# Mutating a minibinder against NapF

The target was the ferredoxin-type protein NapF from Pseudomonadota.

Target sequence: MRPPWALPEALFIDACTRCGECLTACPTGLLVKGDGGFPEADFTVGRAPEGCTFCGDCRQSCKPLALREQPGQSPWSLRAFFSVDCLTDHNVVCRTCGELCDVGAIHFPPTVGGVARPQLDSAACTGCGACLADCPTRAIRIAPPNFPSLALRGAA

Starting binder sequence: NEKKKLLIKFMKERRPYLIKLIKKYKKIRKKKKKKSSKKYLKRLKRKIIITIKQFIEYIIQIL

Predicted starting complex, target first:
């Protein structure tokens, strides 16, 4: 997955000089050297547990402008997805991801006959990845919204 | 049963993680020369608070 504000893939590959300035600039260490020397966000659980803060340091360091802020566009399309490993799918009370989310994208509506389950407001979610490391069962994944439905959570 | 085992394993990792968060917070607070440090410090503080809450909440469920 490209850094936030990356140009569309073909244009990104053409513009990026693989200088590594964005990797050094990222304060949480989320960005790594990926395939071909191009920068990638690495959401491996526990590696950069603070995720992306959307500070813009990576974009500001990008001299060839392969990372650009465009009015009205989100930094990226990434969102959080929940798997059936979530404690709430196993009748264990847990609200950690909702309490951690600084944009309030995760809600726990009341549930009859069970514990409340996390429901994502995908319009509010930024895909920052901050909730991954604090999940006790590692039940959260960061992916694009058009990612083929892996049935990470069964139909409820 | 199995979820209890997962919680115990997870909580064993949270103590050293909390120490890392606090050290990271102190280090960044001393070196706040960038605007981006403010967002990072806010994220770290929230994670510290939540990690402390996890000790309380999950201990009850493990018992």
């Amino acid at each position: 997955m490209r850094p936030p504000w990356a140009l569309p893939e073909a244009l990104f590959i053409d513009a990026c000089t693989r200088c590594g300035e964005c990797l050094t600039a990222c304060p949480t260490g989320l960005l790594v050297k990926g395939d071909g020397g191009f920068p990638e966000a690495d959401f491996t659980v526990g590696r950069a547990p603070e995720g992306c803060t959307f500070c813009g340091d990576c974009r500001q360091s990008c001299k060839p402008l392969a990372l650009r802020e465009q009015p009205g566009q989100s930094p990226w399309s990434l969102r959080a997805f929940f798997s059936v490993d979530c404690l709430t799918d196993h009748n264990v009370v847990c609200r950690t991801c909702g309490e951690l989310c600084d944009v309030g994208a995760i809600h726990f509506p009341p549930t009859v006959g069970g514990v409340a389950r996390p429901q994502l407001d995908s319009a509010a979610c930024t895909g920052c990845g901050a909730c991954l490391a604090d999940c006790p069962t590692r039940a959260i994944r960061i992916a694009p919204p058009n990612f083929p439905s892996l049935a990470l959570r069964g139909a409820a | 049963n199995e979820k209890k085992k997962l919680l115990i394993k997870f909580m064993k990792e949270r103590r050293p993680y909390l120490i890392k968060l606090i050290k990271k917070y102190k280090k960044i607070r001393k070196k706040k020369k960038k605007k981006s440090s403010k967002k990072y410090l806010k994220r770290l503080k929230r994670k510290i608070i939540i990690t402390i809450k996890q000790f309380i909440e999950y201990i009850i469920q493990i018992l």

All structures and binding effects described here were computed, and none were measured.

## Round 1: Phe10Tyr/Leu44Phe

Against the target, the Phe10Tyr/Leu44Phe form was predicted to perform far worse than the starting design, the first incumbent. In the binder's first helix, Phe10 had rested against target loop residues Asp134, Cys135 and Pro136, whereas tyrosine reached only Pro136. In its second helix, Phe44 met target Glu50 just as leucine had. Either the hydroxyl or the added bulk may have fitted poorly.

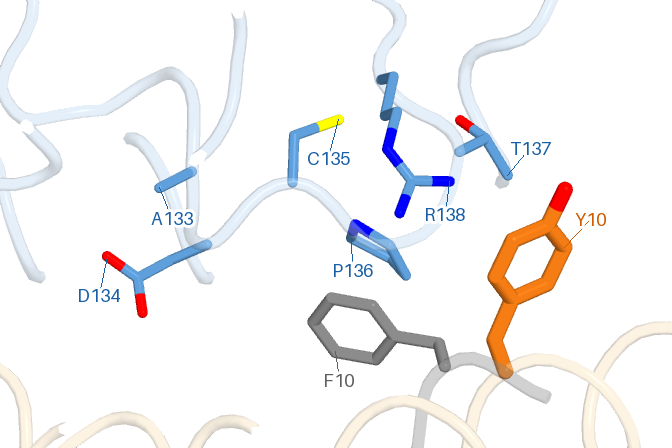
Phe10Tyr beside target Asp134, Cys135 and Pro136, with the old side chain gray, the new one orange and target residues blue. Only one of the repeated predictions is pictured each time, with dashes for its possible hydrogen bonds; some don't hold up in repeat predictions, and the text doesn't count them.

## Round 2: Phe10Ile/Ser36Lys/Tyr58Leu

The binder bearing Phe10Ile/Ser36Lys/Tyr58Leu was modelled to engage the target less tightly than the incumbent. Its Ile10 kept target Pro136 but exchanged Asp134 and Cys135 for Leu87, while its Lys36 turned a hydrogen bond with target Asp57 into a salt bridge. Binder Tyr58 had covered target Cys94 and Pro136 and hydrogen-bonded to Thr96. Leucine only grazed the surface, perhaps lacking the ring's reach.

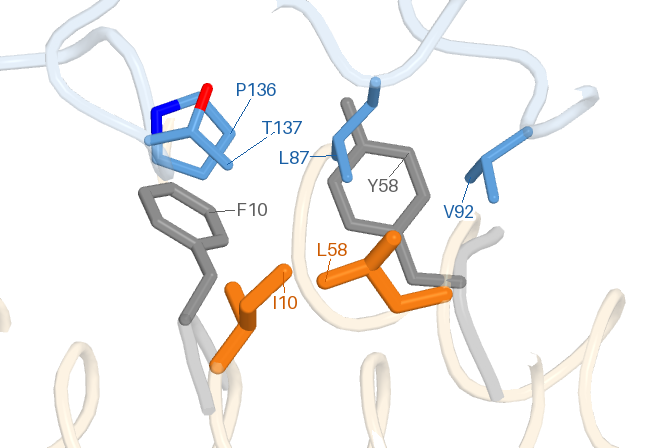
Phe10Ile and Tyr58Leu near target Leu87, Val92 and Pro136, with the old binder superimposed on the new pose.

## Round 3: Phe10Trp/Ser36Thr/Thr51Ile

The Phe10Trp/Ser36Thr/Thr51Ile change badly hurt predicted binding. The binder could not be placed reliably, leaving no new contacts to inspect. Tryptophan may have been too large for the space beside target Pro136, though the other mutations could also have contributed.

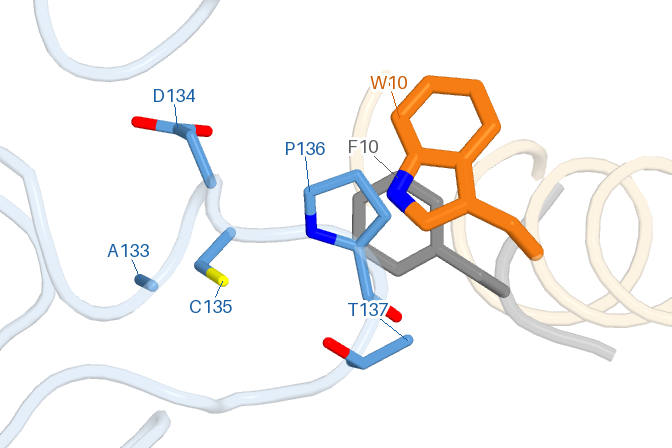
Phe10Trp beside target Asp134, Cys135 and Pro136.

## Round 4: Phe10Glu/Arg43Lys

By the model's reckoning, the Phe10Glu/Arg43Lys variant was a far weaker binder than the incumbent. Its pose was uncertain, but glutamate would have put a negative charge near target Asp134. Binder Arg43 had hydrogen-bonded to the target backbone at Glu50 and Cys52 while pairing with Asp102, a network that lysine's lone amino group might struggle to reproduce.

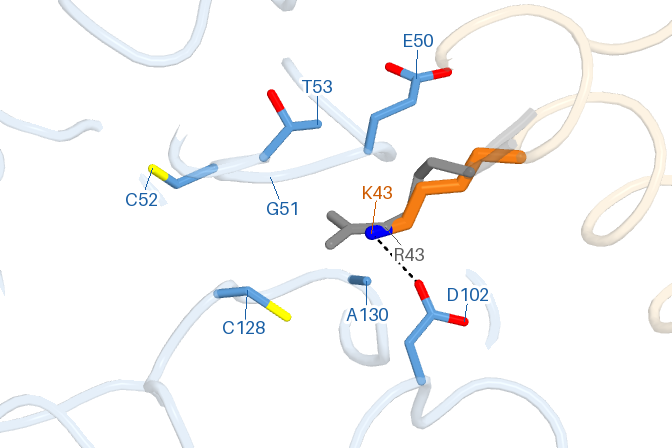
Arg43Lys among target Glu50, Cys52 and Asp102.

## Round 5: Leu7Val/Lys47Tyr

The Leu7Val/Lys47Tyr variant showed poorer predicted binding than the incumbent. Binder Lys47 had formed a salt bridge with target Asp134 and hydrogen bonds to the backbone of Pro49 and Ala130. Of these, tyrosine kept only the Ala130 bond, and its extra packing may not have repaid the lost charge. Binder residue 7 also shifted from target Pro136 to Val92.

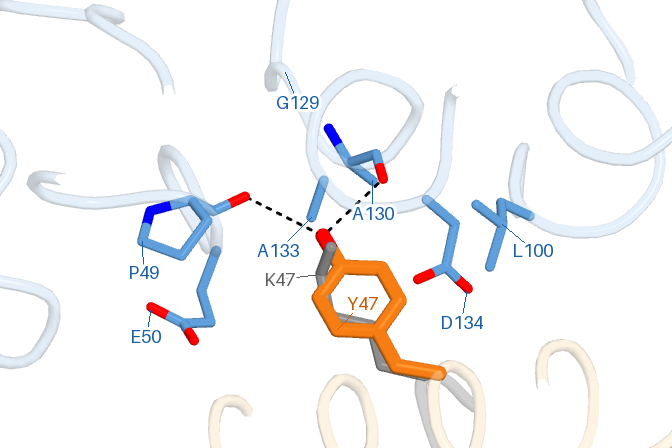
Lys47Tyr among target Pro49, Ala130 and Asp134.

## Round 6: Phe10Glu/Tyr40Phe

Against the target, the Phe10Glu/Tyr40Phe form was computed to perform far worse than the incumbent. No trustworthy pose emerged. Binder Phe40 lacked the hydroxyl that had bonded to target Glu50, but a second severe loss with glutamate at binder position 10 also cast suspicion on that charge.

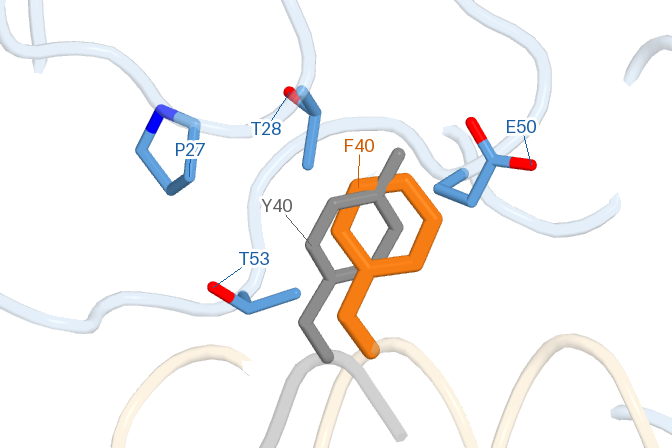
Tyr40Phe beside target Pro27, Thr28 and Glu50.

## Round 7: Lys24Asn/Arg46Pro/Thr51Val

The binder bearing Lys24Asn/Arg46Pro/Thr51Val was expected to engage the target far less tightly than the incumbent. Its placement was unresolved. The mutations removed binder Lys24, the salt-bridge partner of target Glu50, and binder Arg46, which had hydrogen-bonded to the target backbone from Glu99 to Cys101. Proline may also have distorted the second helix.

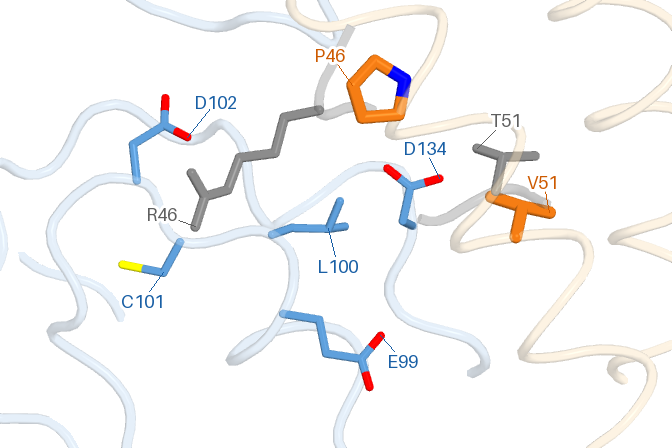
Arg46Pro and Thr51Val near target Glu99, Leu100, Cys101 and Asp134.

## Round 8: Ile50Val/Tyr58Phe

The Ile50Val/Tyr58Phe change helped predicted binding, and this design became the incumbent. Binder Val50 preserved the packing against target Glu99 and Leu100. Binder Phe58 gave up the hydrogen bond to target Thr96 but kept Cys94 and Pro136 and added Leu87, suggesting that this largely nonpolar patch suited a plain ring. Elsewhere, binder Arg46 gained a salt bridge with target Asp102, and binder Glu57 no longer lay close to the like-charged target Glu99. Neither mutation was tested alone.

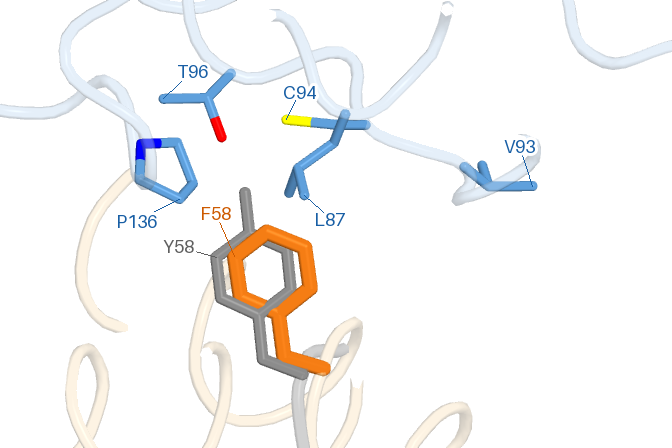
Tyr58Phe among target Leu87, Cys94, Thr96 and Pro136.

## Round 9: Tyr40Met/Arg46Lys

By the model's reckoning, the Tyr40Met/Arg46Lys variant was a weaker binder than the new incumbent. Binder Met40 still lay against target Pro27 and Thr28 but lost tyrosine's packing and hydrogen bond with Glu50. Binder Lys46 retained the salt bridge to target Asp102 but bonded to the backbone only at Glu99. Either loss could have mattered.

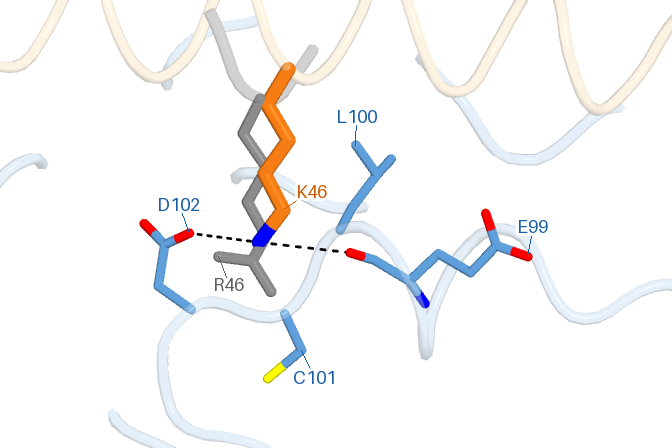
Arg46Lys beside target Glu99, Leu100, Cys101 and Asp102.

## Round 10: Tyr40Met/Leu63Gln

The Tyr40Met/Leu63Gln variant showed poorer computed binding than the incumbent. Binder Met40 touched target Pro27, Thr28 and Glu50 but made no hydrogen bond to the glutamate. The binder's terminal residue 63 had no lasting target contact in either form, making the missing tyrosine the likelier cause.

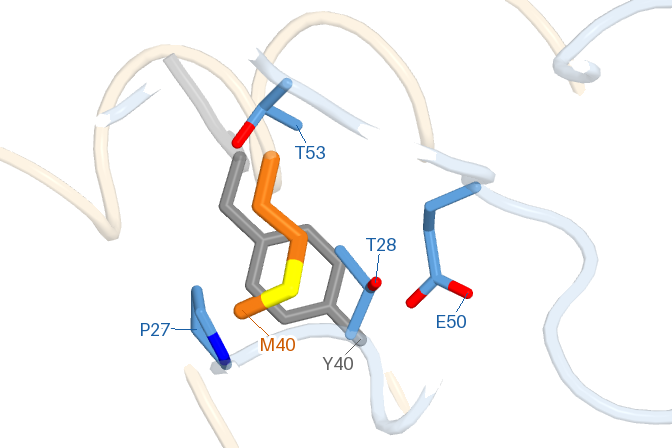
Tyr40Met beside target Pro27, Thr28 and Glu50.

## Round 11: Lys39Met/Tyr40Met

Against the target, the Lys39Met/Tyr40Met form was predicted to perform worse than the incumbent. Binder Lys39 had bonded to the backbone of target Phe54 and leaned on Cys55, whereas methionine touched only Thr53. Binder Met40 again lost target Glu50, so neighbouring polar anchors disappeared together.

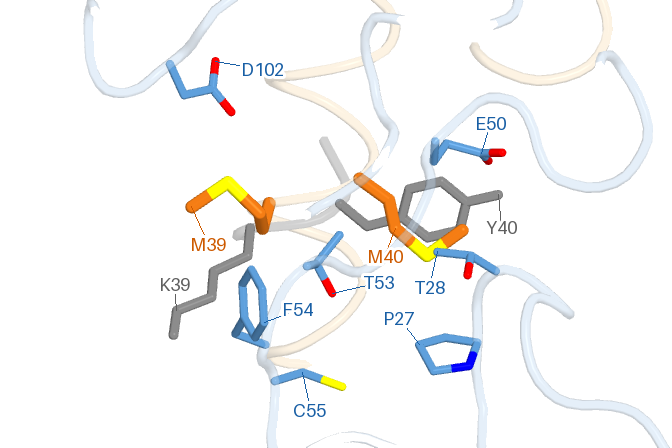
Lys39Met and Tyr40Met near target Pro27, Glu50, Thr53 and Phe54.

## Round 12: Phe10Ile/Arg46Lys

The binder bearing Phe10Ile/Arg46Lys was modelled to engage the target about as tightly as the incumbent, which stayed in place. Its Ile10 left the target's Pro136 loop for Leu87, and its Lys46 held on to target Leu100 and Asp102. A ring at binder position 10 was apparently dispensable in this combination.

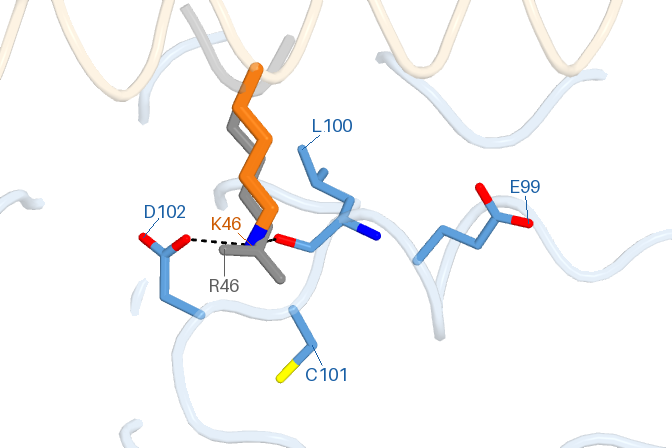
Arg46Lys next to target Leu100 and Asp102.

## Round 13: Lys24Glu/Phe58Ile

The Lys24Glu/Phe58Ile change severely hurt predicted binding. Reversing the charge at binder position 24 removed its salt bridge with target Glu50, and binder Tyr40 lost its hydrogen bond to that same glutamate. Binder Ile58 merely brushed the target where phenylalanine had covered Leu87, Cys94 and Pro136. Both sites plausibly contributed.

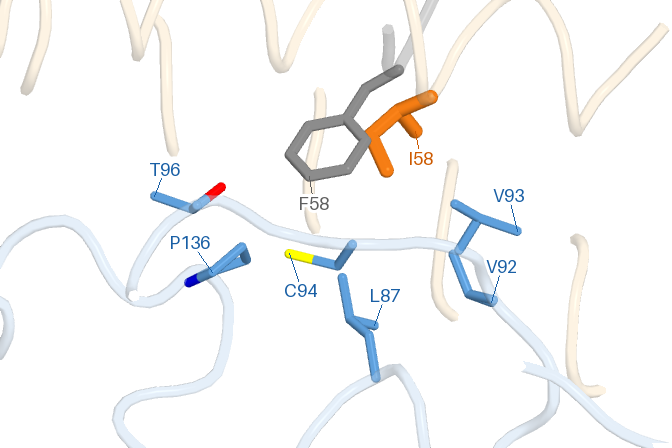
Phe58Ile among target Leu87, Val92, Cys94 and Pro136.

## Round 14: Tyr17His/Lys39Met/Arg46Lys

By the model's reckoning, the Tyr17His/Lys39Met/Arg46Lys variant was about as good a binder as the incumbent, and it was not carried forward. Binder His17 traded tyrosine's contact with target Pro49 for a hydrogen bond to Asp134. Binder Met39 and Lys46 made none of their predecessors' bonds to the target backbone, so gains and losses may have cancelled.

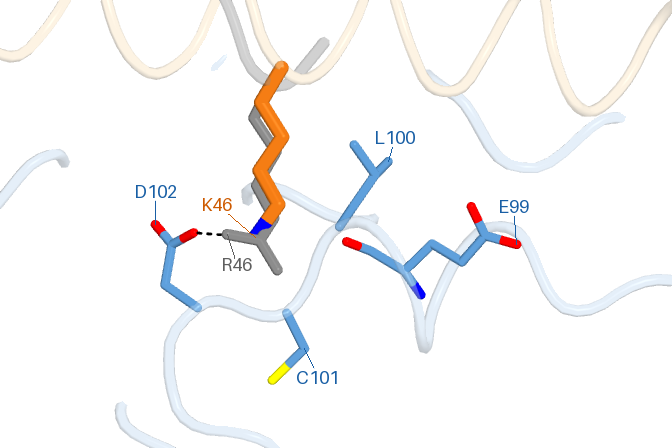
Arg46Lys alongside target residues Glu99 to Asp102.

## Round 15: Tyr17His/Tyr40Met/Arg46Lys

The Tyr17His/Tyr40Met/Arg46Lys variant showed poorer predicted binding than the incumbent. Binder His17 and Lys46 again engaged target Asp134 and Asp102, respectively, while binder Met40 lacked the hydrogen bond to target Glu50. Every design containing Tyr40Met had now fared worse, suggesting that methionine could not stand in for the ring and its hydroxyl.

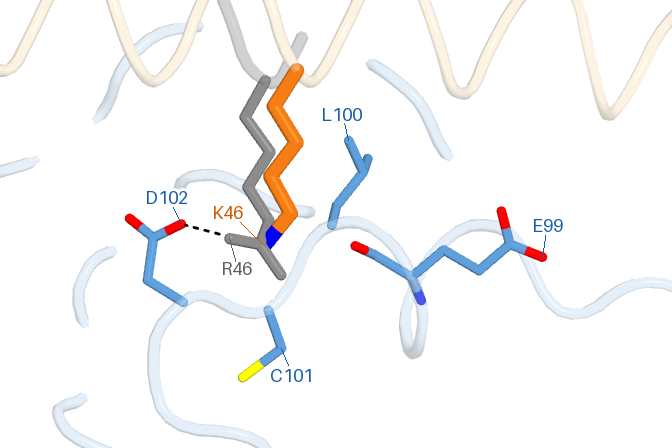
Arg46Lys near target Glu99, Leu100 and Asp102.

## Round 16: Arg43Ala/Arg46Tyr/Phe58His

Against the target, the Arg43Ala/Arg46Tyr/Phe58His form was computed to perform far worse than the incumbent. Binder Ala43 lost arginine's hydrogen-bond network, and although binder Tyr46 still reached target Glu99 and Leu100, neither position offered a charge to target Asp102. The smaller, more polar binder His58 only skimmed its patch. The cost could not be apportioned among these losses.

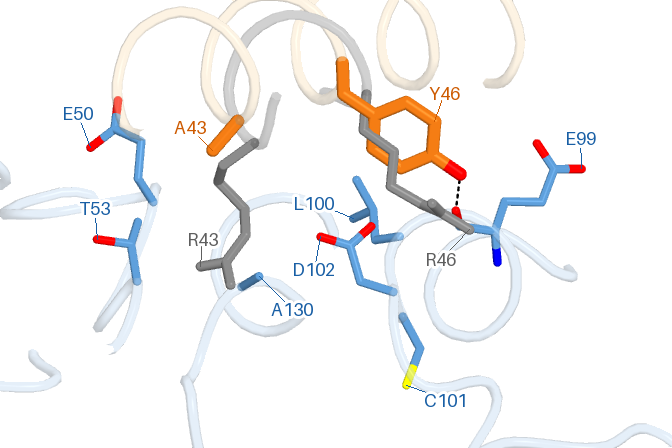
Arg43Ala and Arg46Tyr near target Glu50, Thr53, Leu100 and Asp102.

## Round 17: Phe58Tyr/Gln61Leu

The binder bearing Phe58Tyr/Gln61Leu was expected to engage the target about as tightly as the incumbent, which was retained. Its restored Tyr58 made only glancing contacts, and its Leu61 lost glutamine's hydrogen bond to the backbone of target Val93. Binder Lys3 gained a salt bridge with target Asp85, but the contacts did not clearly explain the tie.

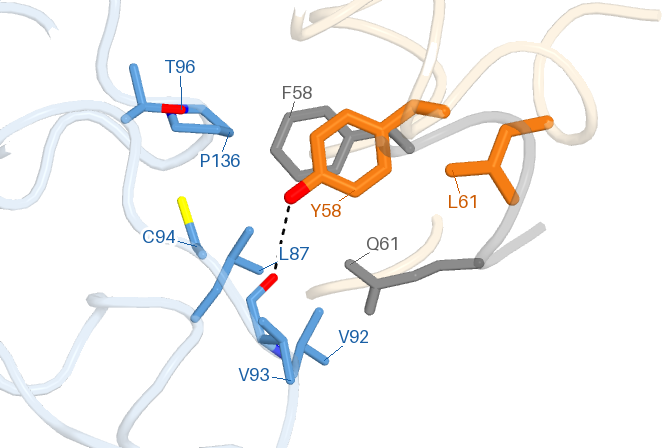
Phe58Tyr and Gln61Leu near target Leu87, Val93 and Cys94.

## Round 18: Lys3Ile/Tyr17His/Arg46Lys

The Lys3Ile/Tyr17His/Arg46Lys change helped predicted binding, and the design replaced the incumbent. Binder Ile3 kept target His90 but lost Val92. Binder His17 hydrogen-bonded to target Asp134, while binder Lys46 kept target Leu100 and Asp102 without arginine's backbone bonds. The latter two mutations had only tied when combined with Lys39Met, so the difference may have come from introducing Ile3, preserving Lys39, or both.

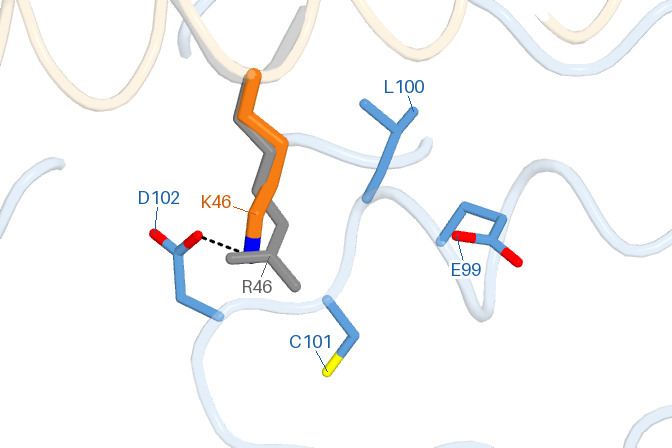
Arg46Lys with target Leu100, Cys101 and Asp102.

## The final design: Lys3Ile/Tyr17His/Arg46Lys/Ile50Val/Tyr58Phe

The best design overall combined the mutations of rounds 8 and 18. It was predicted to bind far better than the starting design, with a confidently modelled interface.

Final binder sequence: NEIKKLLIKFMKERRPHLIKLIKKYKKIRKKKKKKSSKKYLKRLKKKIIVTIKQFIEFIIQIL

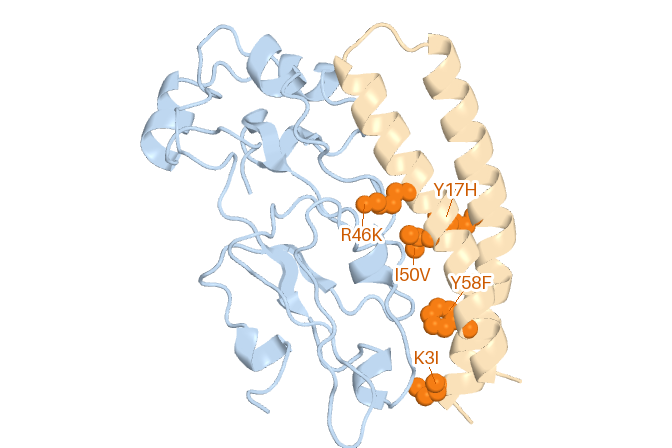
The whole final complex, with the target pale blue, the binder pale orange and side chains that differ from the start as orange spheres.

## What NapF wants from a binder

The predictions favored positive charges and hydrogen-bond donors facing the target's acidic residues and exposed loop backbone. Binder Lys24 and Tyr40 held target Glu50, binder Arg43 and Lys46 paired with target Asp102, and binder Arg14, His17 and Lys47 converged on target Asp134. The binder's Lys39, Arg43 and Lys47 also bonded to the target backbone, while its position 46 accepted either lysine or arginine.

For packing, they favored phenylalanine at binder position 58, against target Leu87, Cys94 and Pro136, with tyrosine tolerated. Binder position 10 appeared to suit a moderately sized hydrophobic residue, either phenylalanine or, in one combination, isoleucine. Binder Ile3 rested on target His90, and binder Val50 on target Glu99 and Leu100.

Because mutations always came in groups, the warnings remain inferences. On the binder, the predictions argued against glutamate, tyrosine or tryptophan at 10, methionine at 40, and leucine, isoleucine or histidine at 58. They also disfavored proline within the second helix and the loss of positive charge at 24, 43, 46 or 47.